Editing a nanobody against a rhodanese-like protein

The target is a rhodanese-like domain-containing protein from Lacticaseibacillus: MTRRYKQYGGEIDGAQFEETMRKAQVIDLRESRDFHKSHVMGARNVPYSQFKEKIVGLRKDLPIYMYDMTGAVSLRAARRFQKAGFTQIYWLKNGFDQWSGKTKSDRH

The starting binder is a nanobody, numbered sequentially rather than by an antibody scheme: QVQLQESGGGLVQAGGSLRLSCAASGSVTSNSVMGWYRQAPGKQREFVAISYKTLTLYAGSVKGRFTISRDNAKNTVYLQMNSLEPEDTAVYYCNVETKRGEYWGQGTQVTVSA

Co-folded model of the target and the binder:
């Protein structure tokens, strides 16, 4: 399990995420309320509660950069992305709670 | 200022391999994003691979066939290209992103014949 997981990605820190994210599909796994309040600039909302339904529009030939609030859900989401055929899957260490890069808010 | 010198391009038959090198001179550090892009005739330049610290990323079309690596002591990035296909034919460009700007090489031609 660990070797298959590492073949398709892994956890990356904030600097790695921020400096390379323009090459990836940036995915916010939090619920829409949290997303609209504040999210990583350029992120698309794919709430984990709606995961299967919401990933249909994502390109499997591009890397996935995802995050949740603290990192707790991301490993589980990574396994689901892998099963859905995605091959480069990374997630933000310590989640949005520790993010220091650019953000966007849909609430003003 | 950063200057980039690519090498290793050429003509190869499908199924073959090539190794590209790009030596960077000037203000390049281990914190720079180094990578490869390519442009086929009549198409837009497209991402191939990047390396940043321990992270490597690939375009889906090359994942599993191409391997990027770097030697920070020599400020050199490599692209090992295996199982080449005619669709890989393009000019390959080295790219370095630093705090001061983005720099491009002049490119090296890779031609893969059927």
């Amino acid at each position: 399990m660990t070797r298959r997981y590492k073949q398709y990605g892994g956890e990356i820190d904030g600097a790695q995420f921020e400096e390379t994210m323009r090459k990836a599909q940036v995915i916010d796994l939090r619920e829409s309320r949290d997303f609209h309040k504040s999210h990583v600039m350029g992120a698309r909302n794919v709430p984990y509660s709606q995961f299967k339904e919401k990933i249909v529009g994502l390109r499997k030939d591009l890397p996935i950069y995802m995050y949740d609030m603290t990192g707790a859900v991301s490993l589980r989401a990574a396994r689901r992305f892998q099963k859905a055929g995605f091959t480069q899957i990374y997630w933000l260490k310590n989640g949005f709670d520790q993010w220091s890069g650019k953000t966007k808010s849909d609430r003003h | 200022q950063v200057q980039l010198q690519e090498s290793g391009g050429g003509l190869v038959q499908a199924g073959g391999s090539l190794r590209l090198s790009c030596a960077a001179s000037g203000s390049v550090t281990s914190n720079s994003v180094m990578g490869w892009y390519r442009q086929a005739p009549g198409k837009q330049r497209e991402f191939v691979a990047i390396s940043y610290k321990t992270l490597t990323l690939y375009a889906g079309s090359v994942k599993g066939r191409f391997t990027i690596s770097r030697d920070n002591a020599k400020n050199t990035v490599y692209l090992q290209m295996n199982s080449l296909e005619p669709e890989d034919t393009a000019v390959y460009y080295c790219n370095v992103e630093t705090k001061r700007g983005e720099y491009w090489g002049q490119g090296t031609q890779v031609t893969v014949s059927a």

Every structure and binding effect described here is computed, not measured.

Is the binder predicted to bind the target better with Y58->I and A59->Q? Both positions are in the binder's CDR2, where Y58 makes a backbone hydrogen bond to target Q88 and A59 only grazes target D61 and Q88.

No, predicted binding is about the same. I58 keeps the backbone bond, and Q59 stays as marginal as the alanine. Elsewhere, binder I50 gains contact with target K23, and binder K63 hydrogen-bonds to the backbone of target T87. The swap at 58 is probably tolerated because a main-chain bond needs no particular side chain. The starting sequence remains the working design.

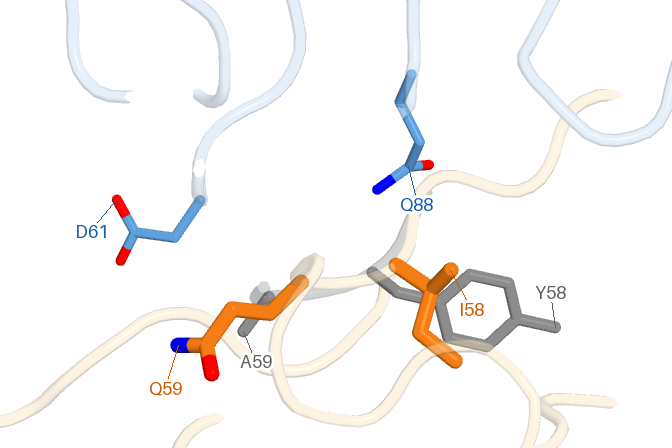
Y58->I and A59->Q near target D61 and Q88, with old side chains in gray, new ones in orange and target residues in blue. Only one of the repeated predictions is pictured each time, with dashes for its possible hydrogen bonds; the discussion ignores those that don't recur across predictions.

Good or bad for binding: T54->V, at a CDR2 threonine that hydrogen-bonds to Q16 on a target helix?

Bad, by prediction, and the edit is dropped. The variant cannot be placed reliably on the target. Valine has nearly the shape of threonine but carries a methyl in place of the hydroxyl, so losing the polar link to Q16 is the likely cost.

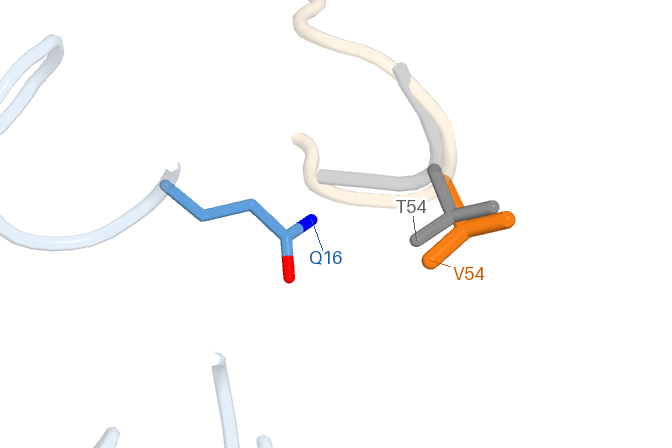
T54->V beside target Q16.

If L55->S and L57->Y went into the binder, would the complex be more or less stable? In CDR2, L55 rests against target Q16, T20 and Y90, and L57 against target P63, Y65 and Y90.

Far less stable, the computation says, so neither edit is kept. No dependable arrangement emerges. Serine may leave a nonpolar patch uncovered, and tyrosine may be too bulky for the space beside it, but this step cannot separate the two effects.

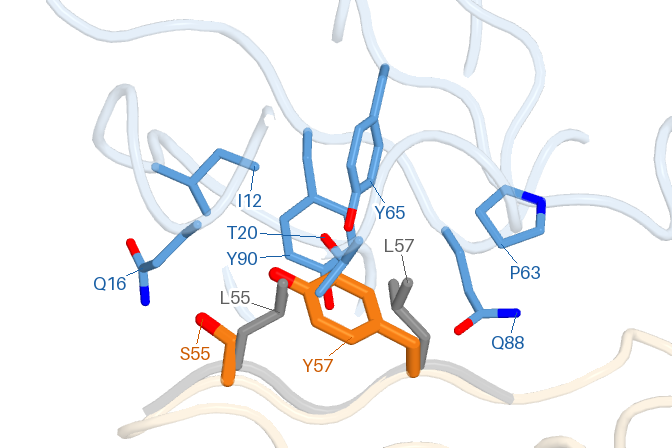
L55->S and L57->Y overlaid on the earlier pose, with target Q16, T20, P63, Y65 and Y90.

What is the call on Y52->S with L55->H: keep, cut, or indifferent? Binder Y52, also in CDR2, lies along the target helix at Q16, E19 and T20, while L55 touches target Q16, T20 and Y90.

Cut; predicted binding worsens. The new contacts are too uncertain to read. Both edits trade a largely nonpolar side chain for a more polar one, which plausibly loosens the fit against the helix.

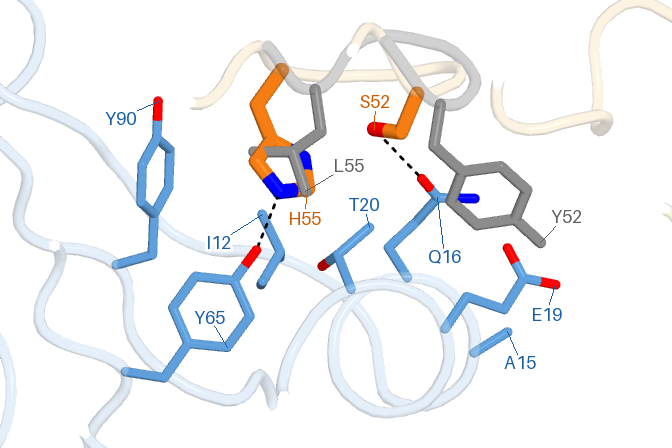
Y52->S and L55->H among target Q16, E19, T20 and Y90.

Does the binder do better with Y52->F and L55->K? These edits again replace the ring lying on target Q16, E19 and T20 and the leucine touching target Q16, T20 and Y90.

No, it is predicted to bind far worse, and the working design stands. The modelled complex is unresolved. Phenylalanine preserves the ring, whereas lysine brings a charge into a close nonpolar contact. That makes L55->K the likelier culprit, though on chemical grounds alone.

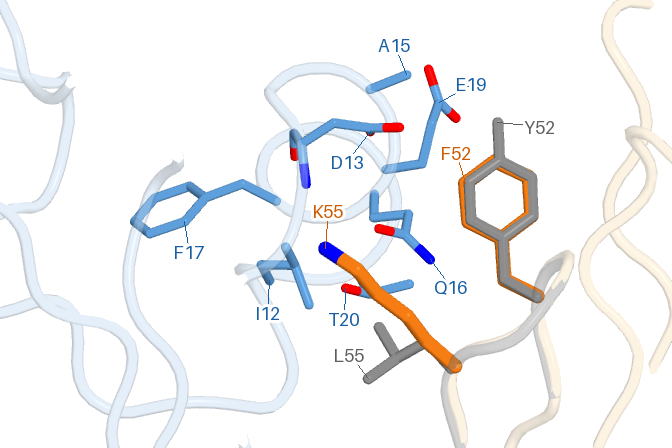
Y52->F and L55->K superimposed on the earlier pose, near target I12, Q16, E19 and T20.

Is I50->L good or bad for binding? The isoleucine sits at the start of CDR2 and touches target T20.

Good: predicted binding improves, and I50->L enters the working design. L50 still touches T20, and the differences appear nearby. Binder Y52 gives up its contact with T20 and gains a backbone hydrogen bond to target Q16. Binder K53 now leans on Q16 and forms a salt bridge with target D13. Leucine is the same size as isoleucine but branches farther from the backbone, which may let the loop settle differently against the helix.

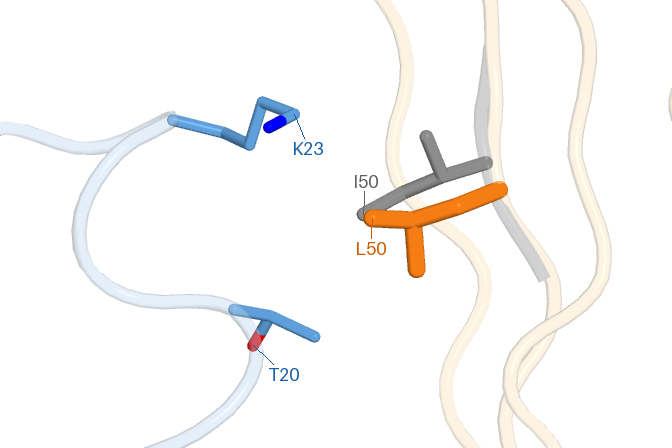
I50->L next to target T20 and K23.

Would T56->G with L57->Y make the complex more or less stable? In CDR2, T56 makes a backbone hydrogen bond to Y90 on a target strand, and L57 now contacts target K23, P63, Y65 and Y90.

Far less stable in the prediction, so both are discarded. There is no trustworthy structure to inspect. Glycine can still make a backbone bond, but its flexibility may unsettle this stretch. Tyrosine at 57 again accompanies a large loss, perhaps through crowding.

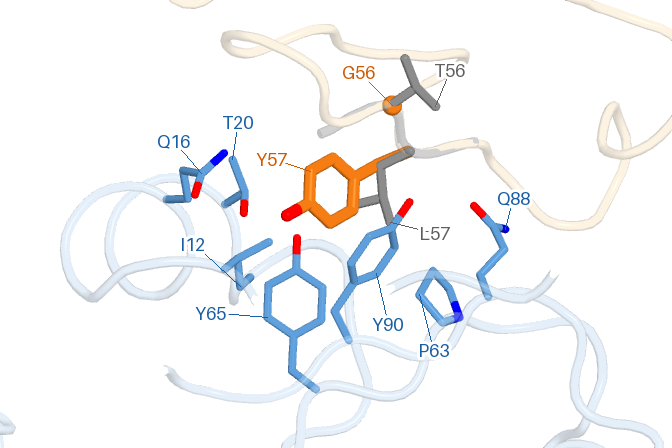
T56->G and L57->Y laid over the earlier pose, with target P63, Y65, Q88 and Y90.

Keep, cut, or indifferent: Y52->M with L55->Q? Binder Y52 covers target A15, Q16 and E19 and bonds to Q16 through the backbone. L55 nestles among target I12, Q16, T20 and Y90.

Cut; computed binding worsens sharply. Where the variant would sit is unclear. A flat ring gives way to a flexible chain and a nonpolar leucine to a polar amide, and either could weaken the packing along the helix.

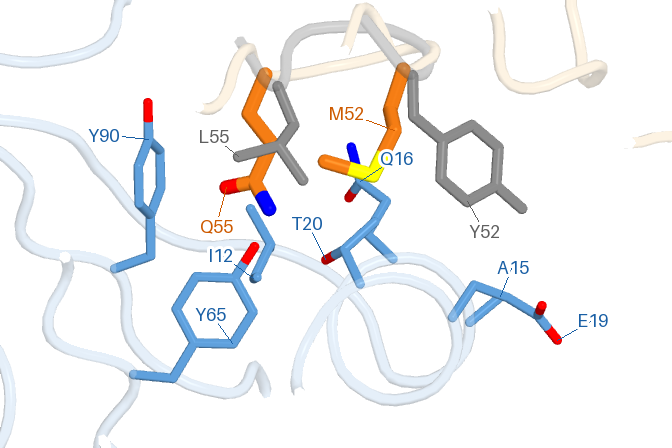
Y52->M and L55->Q overlaid on the earlier pose, with target I12, A15, Q16, E19, T20 and Y90.

Does the binder hold the target better with K53->R and L57->Y? K53, in CDR2, pairs with target D13 and touches Q16, while L57 meets target K23, P63, Y65 and Y90.

No, predicted binding is far worse, and neither edit carries forward. The computation finds no convincing placement. Arginine keeps the positive charge, so suspicion falls on L57->Y, which has now fared badly with three different companions, although it has not been tested alone.

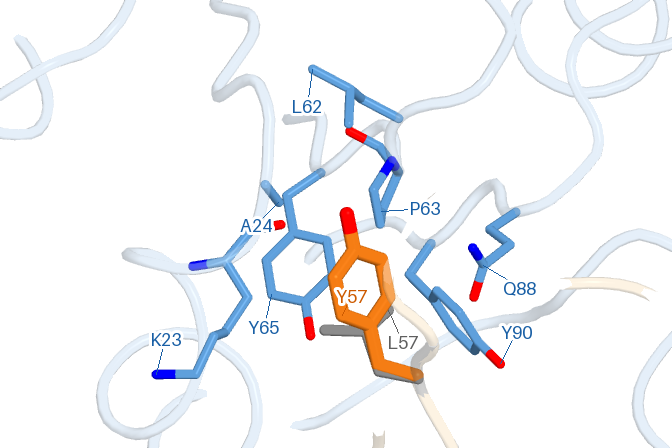
L57->Y superimposed on the earlier pose, among target K23, P63, Y65 and Y90.

Good or bad for binding: L57->K with E97->N? Binder L57 lies against target K23, P63, Y65 and Y90. E97, in CDR3, forms a salt bridge with target R22 in the starting design, but in the working design it sits near the like-charged target E19.

Bad, by a wide predicted margin, and the pair is set aside. The variant's contacts cannot be assigned. Removing a negative charge near E19 seems unlikely to hurt so much. More plausibly, lysine at 57 is a poor match for a patch of proline and aromatic rings with the positive K23 alongside.

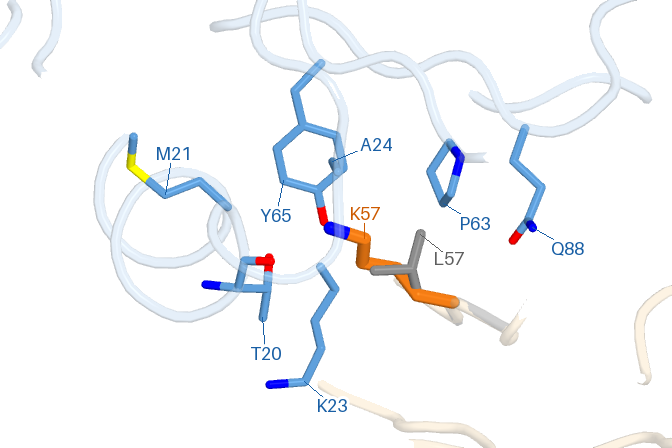
L57->K laid over the earlier pose, near target K23, P63 and Y65.

If Y52->D and L55->P went in, would the complex gain or lose stability? Binder Y52 contacts target A15, Q16 and E19, and L55 contacts target I12, Q16, T20 and Y90.

It is expected to lose a great deal, so the working design is unchanged. No clear binding geometry comes out. Aspartate would put a negative charge near target E19. Proline restricts the backbone and could distort the neighboring bond from binder T56 to target Y90. Either or both may be responsible.

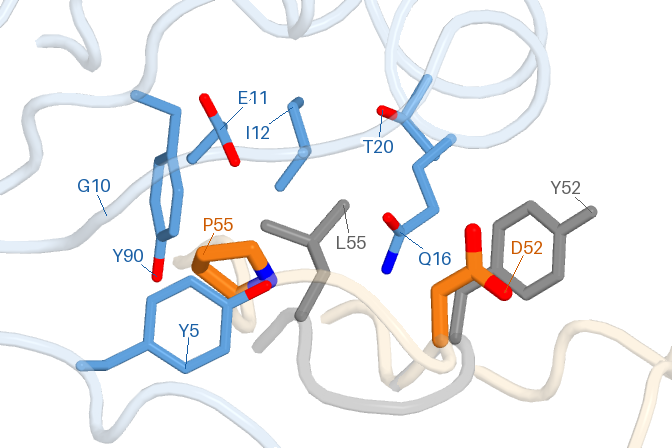
Y52->D and L55->P overlaid on the earlier pose, with target I12, Q16, T20 and Y90.

What is the call on K53->Y alone: keep, cut, or indifferent? The binder's lysine makes a salt bridge with target D13 and rests on target Q16.

Cut; modelled binding falls steeply. The variant's position on the target is uncertain, but the loss belongs to this one edit. Tyrosine cannot supply the charge that complements D13, and its rigid ring may fit poorly where a slender chain passes Q16.

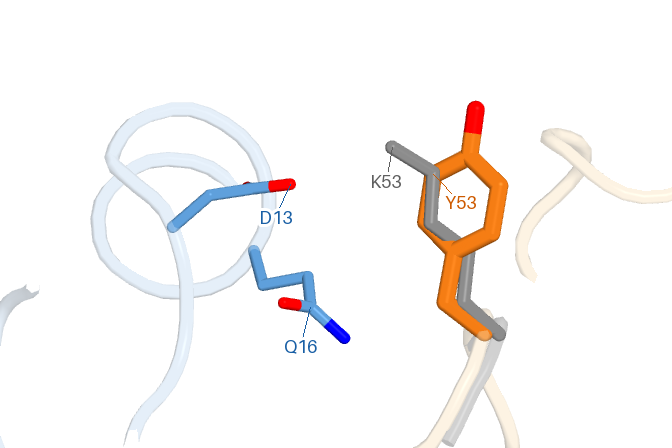
K53->Y superimposed on the earlier pose, beside target D13 and Q16.

Is binding better with L50->F and Y58->K? Binder L50 touches target T20, and Y58 both lies against target Q88 and makes a backbone hydrogen bond to it.

No, it is predicted to be far worse, and both edits are left behind. The structure is too doubtful to show why. Position 50 has already responded to a mere change in branching, so a phenyl ring could overfill it. Position 58 has tolerated nonpolar isoleucine, but may not accept a charge.

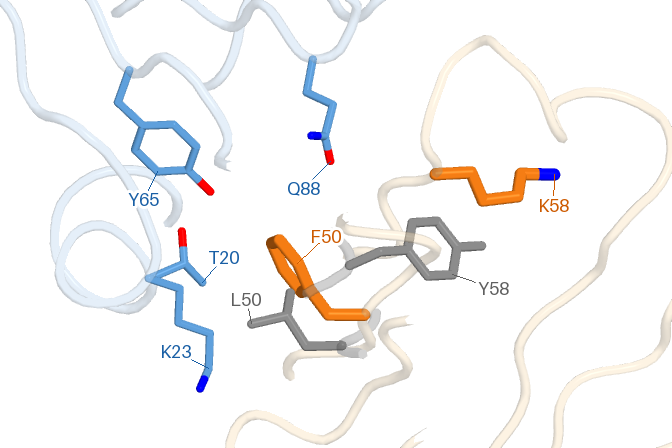
L50->F and Y58->K with target T20, K23, Y65 and Q88.

Are L55->M and Y58->W good or bad for binding? Binder L55 fits among target I12, Q16, T20 and Y90, and Y58 sits against target Q88, bonded through the backbone.

Bad, with a large predicted loss, so neither stays. The binder finds no well-defined seat. Both edits keep the general chemistry while adding length or bulk, which suggests that shape matters as well as hydrophobicity at one or both positions.

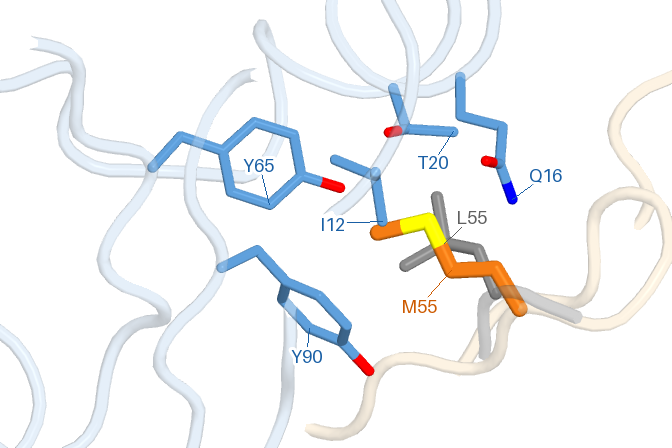
L55->M among target I12, Q16, T20, Y65 and Y90.

With Y52->F and Y58->F in the binder, would the complex be more or less stable? Y52 covers target A15, Q16 and E19, and Y58 touches target Q88. They make backbone hydrogen bonds to Q16 and Q88 respectively.

Far more stable, by prediction, and both edits join I50->L in the working design. F52 keeps its backbone bond and still lies on Q16 and E19, and F58 keeps its backbone bond to Q88. No new contact explains the gain. Each edit removes a hydroxyl and retains the ring, which may lower the cost of shedding water, but neither can be credited alone. The result also adds to the suspicion that L55->K caused the loss when paired with Y52->F.

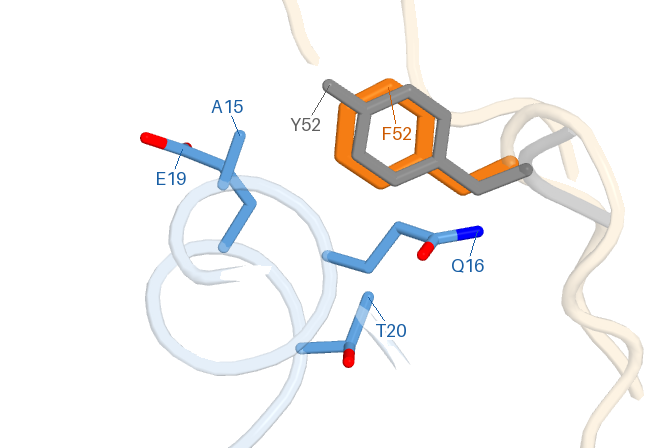
Y52->F against target A15, Q16, E19 and T20.

Keep, cut, or indifferent: L55->H by itself? In the working design, this leucine touches target Q16, T20 and Y90.

Cut; predicted binding is far worse. No reliable contacts can be given for the histidine, but this step isolates position 55. A flat, polar ring probably suits the space between the target's helix and Y90 much less well than a compact aliphatic side chain.

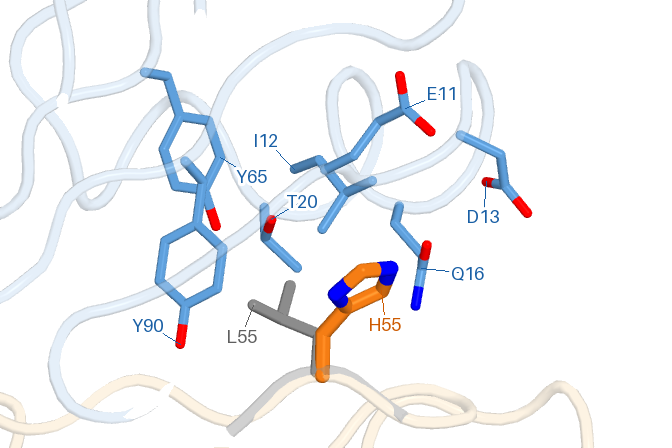
L55->H laid over the earlier pose, near target I12, Q16, T20 and Y90.

Does the binder bind the target better with L55->V and E97->N? L55 contacts target Q16, T20 and Y90, and binder E97 is back in a salt bridge with target R22.

Yes, predicted binding is better, and both edits are kept. V55 touches target I12, Q16 and Y90, trading T20 for I12, while N97 makes no lasting contact with the target. Valine is small, branched and nonpolar, so it may fit where longer methionine, backbone-restricting proline and the polar replacements seem not to. The salt bridge to R22 appears dispensable, though the gain cannot be assigned to either edit.

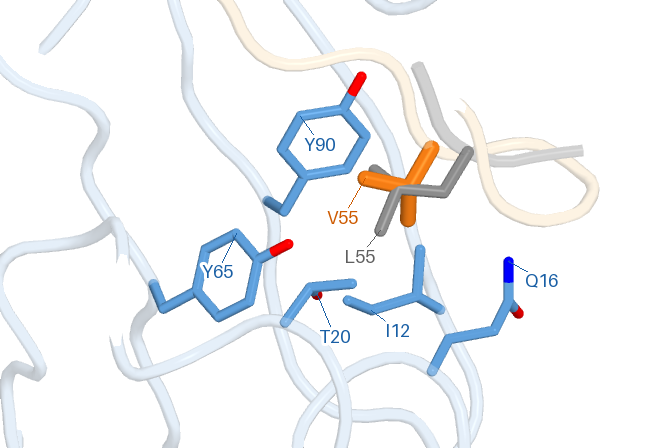
L55->V among target I12, Q16, T20, Y65 and Y90.

The best design overall carries I50->L, Y52->F, L55->V, Y58->F and E97->N, and is predicted to bind far better than the start: QVQLQESGGGLVQAGGSLRLSCAASGSVTSNSVMGWYRQAPGKQREFVALSFKTVTLFAGSVKGRFTISRDNAKNTVYLQMNSLEPEDTAVYYCNVNTKRGEYWGQGTQVTVSA

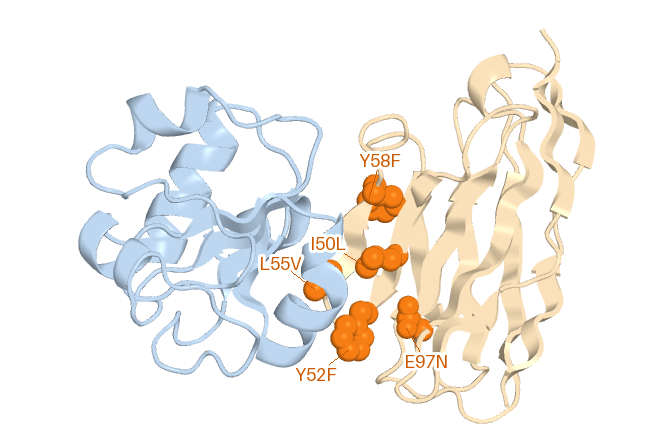
The final complex, with the target in pale blue, the binder in pale orange and the side chains that differ from the start as orange spheres.

The predictions favor a binder whose CDR2 carries the interface, spanning the target's helical face from Q16 to T20 and its strand residues Y65, Q88 and Y90. Backbone hydrogen bonds run from binder F52, T56 and F58 to target Q16, Y90 and Q88 respectively. The framework adds support, with binder Y37 and F47 meeting target K23 and binder K63 meeting target Q88.

The favored binder side chains are mostly nonpolar and closely sized: leucine at 50 against target T20, valine or leucine at 55 between target Q16 and Y90, leucine at 57 on target P63, Y65 and Y90, and phenylalanines at 52 and 58, which improve the prediction as a pair. Beside target Q16, the predictions prefer lysine at 53 and a hydrogen-bonding threonine at 54. An acid at 97 does not appear necessary.

The clearest things to avoid, each predicted to hurt on its own, are tyrosine at 53, valine at 54 and histidine at 55. Paired edits argue less directly against losing the ring at 52, placing polar, longer or proline residues at 55, putting glycine at 56 or tyrosine or lysine at 57, and adding bulk at 50 or bulk or charge at 58.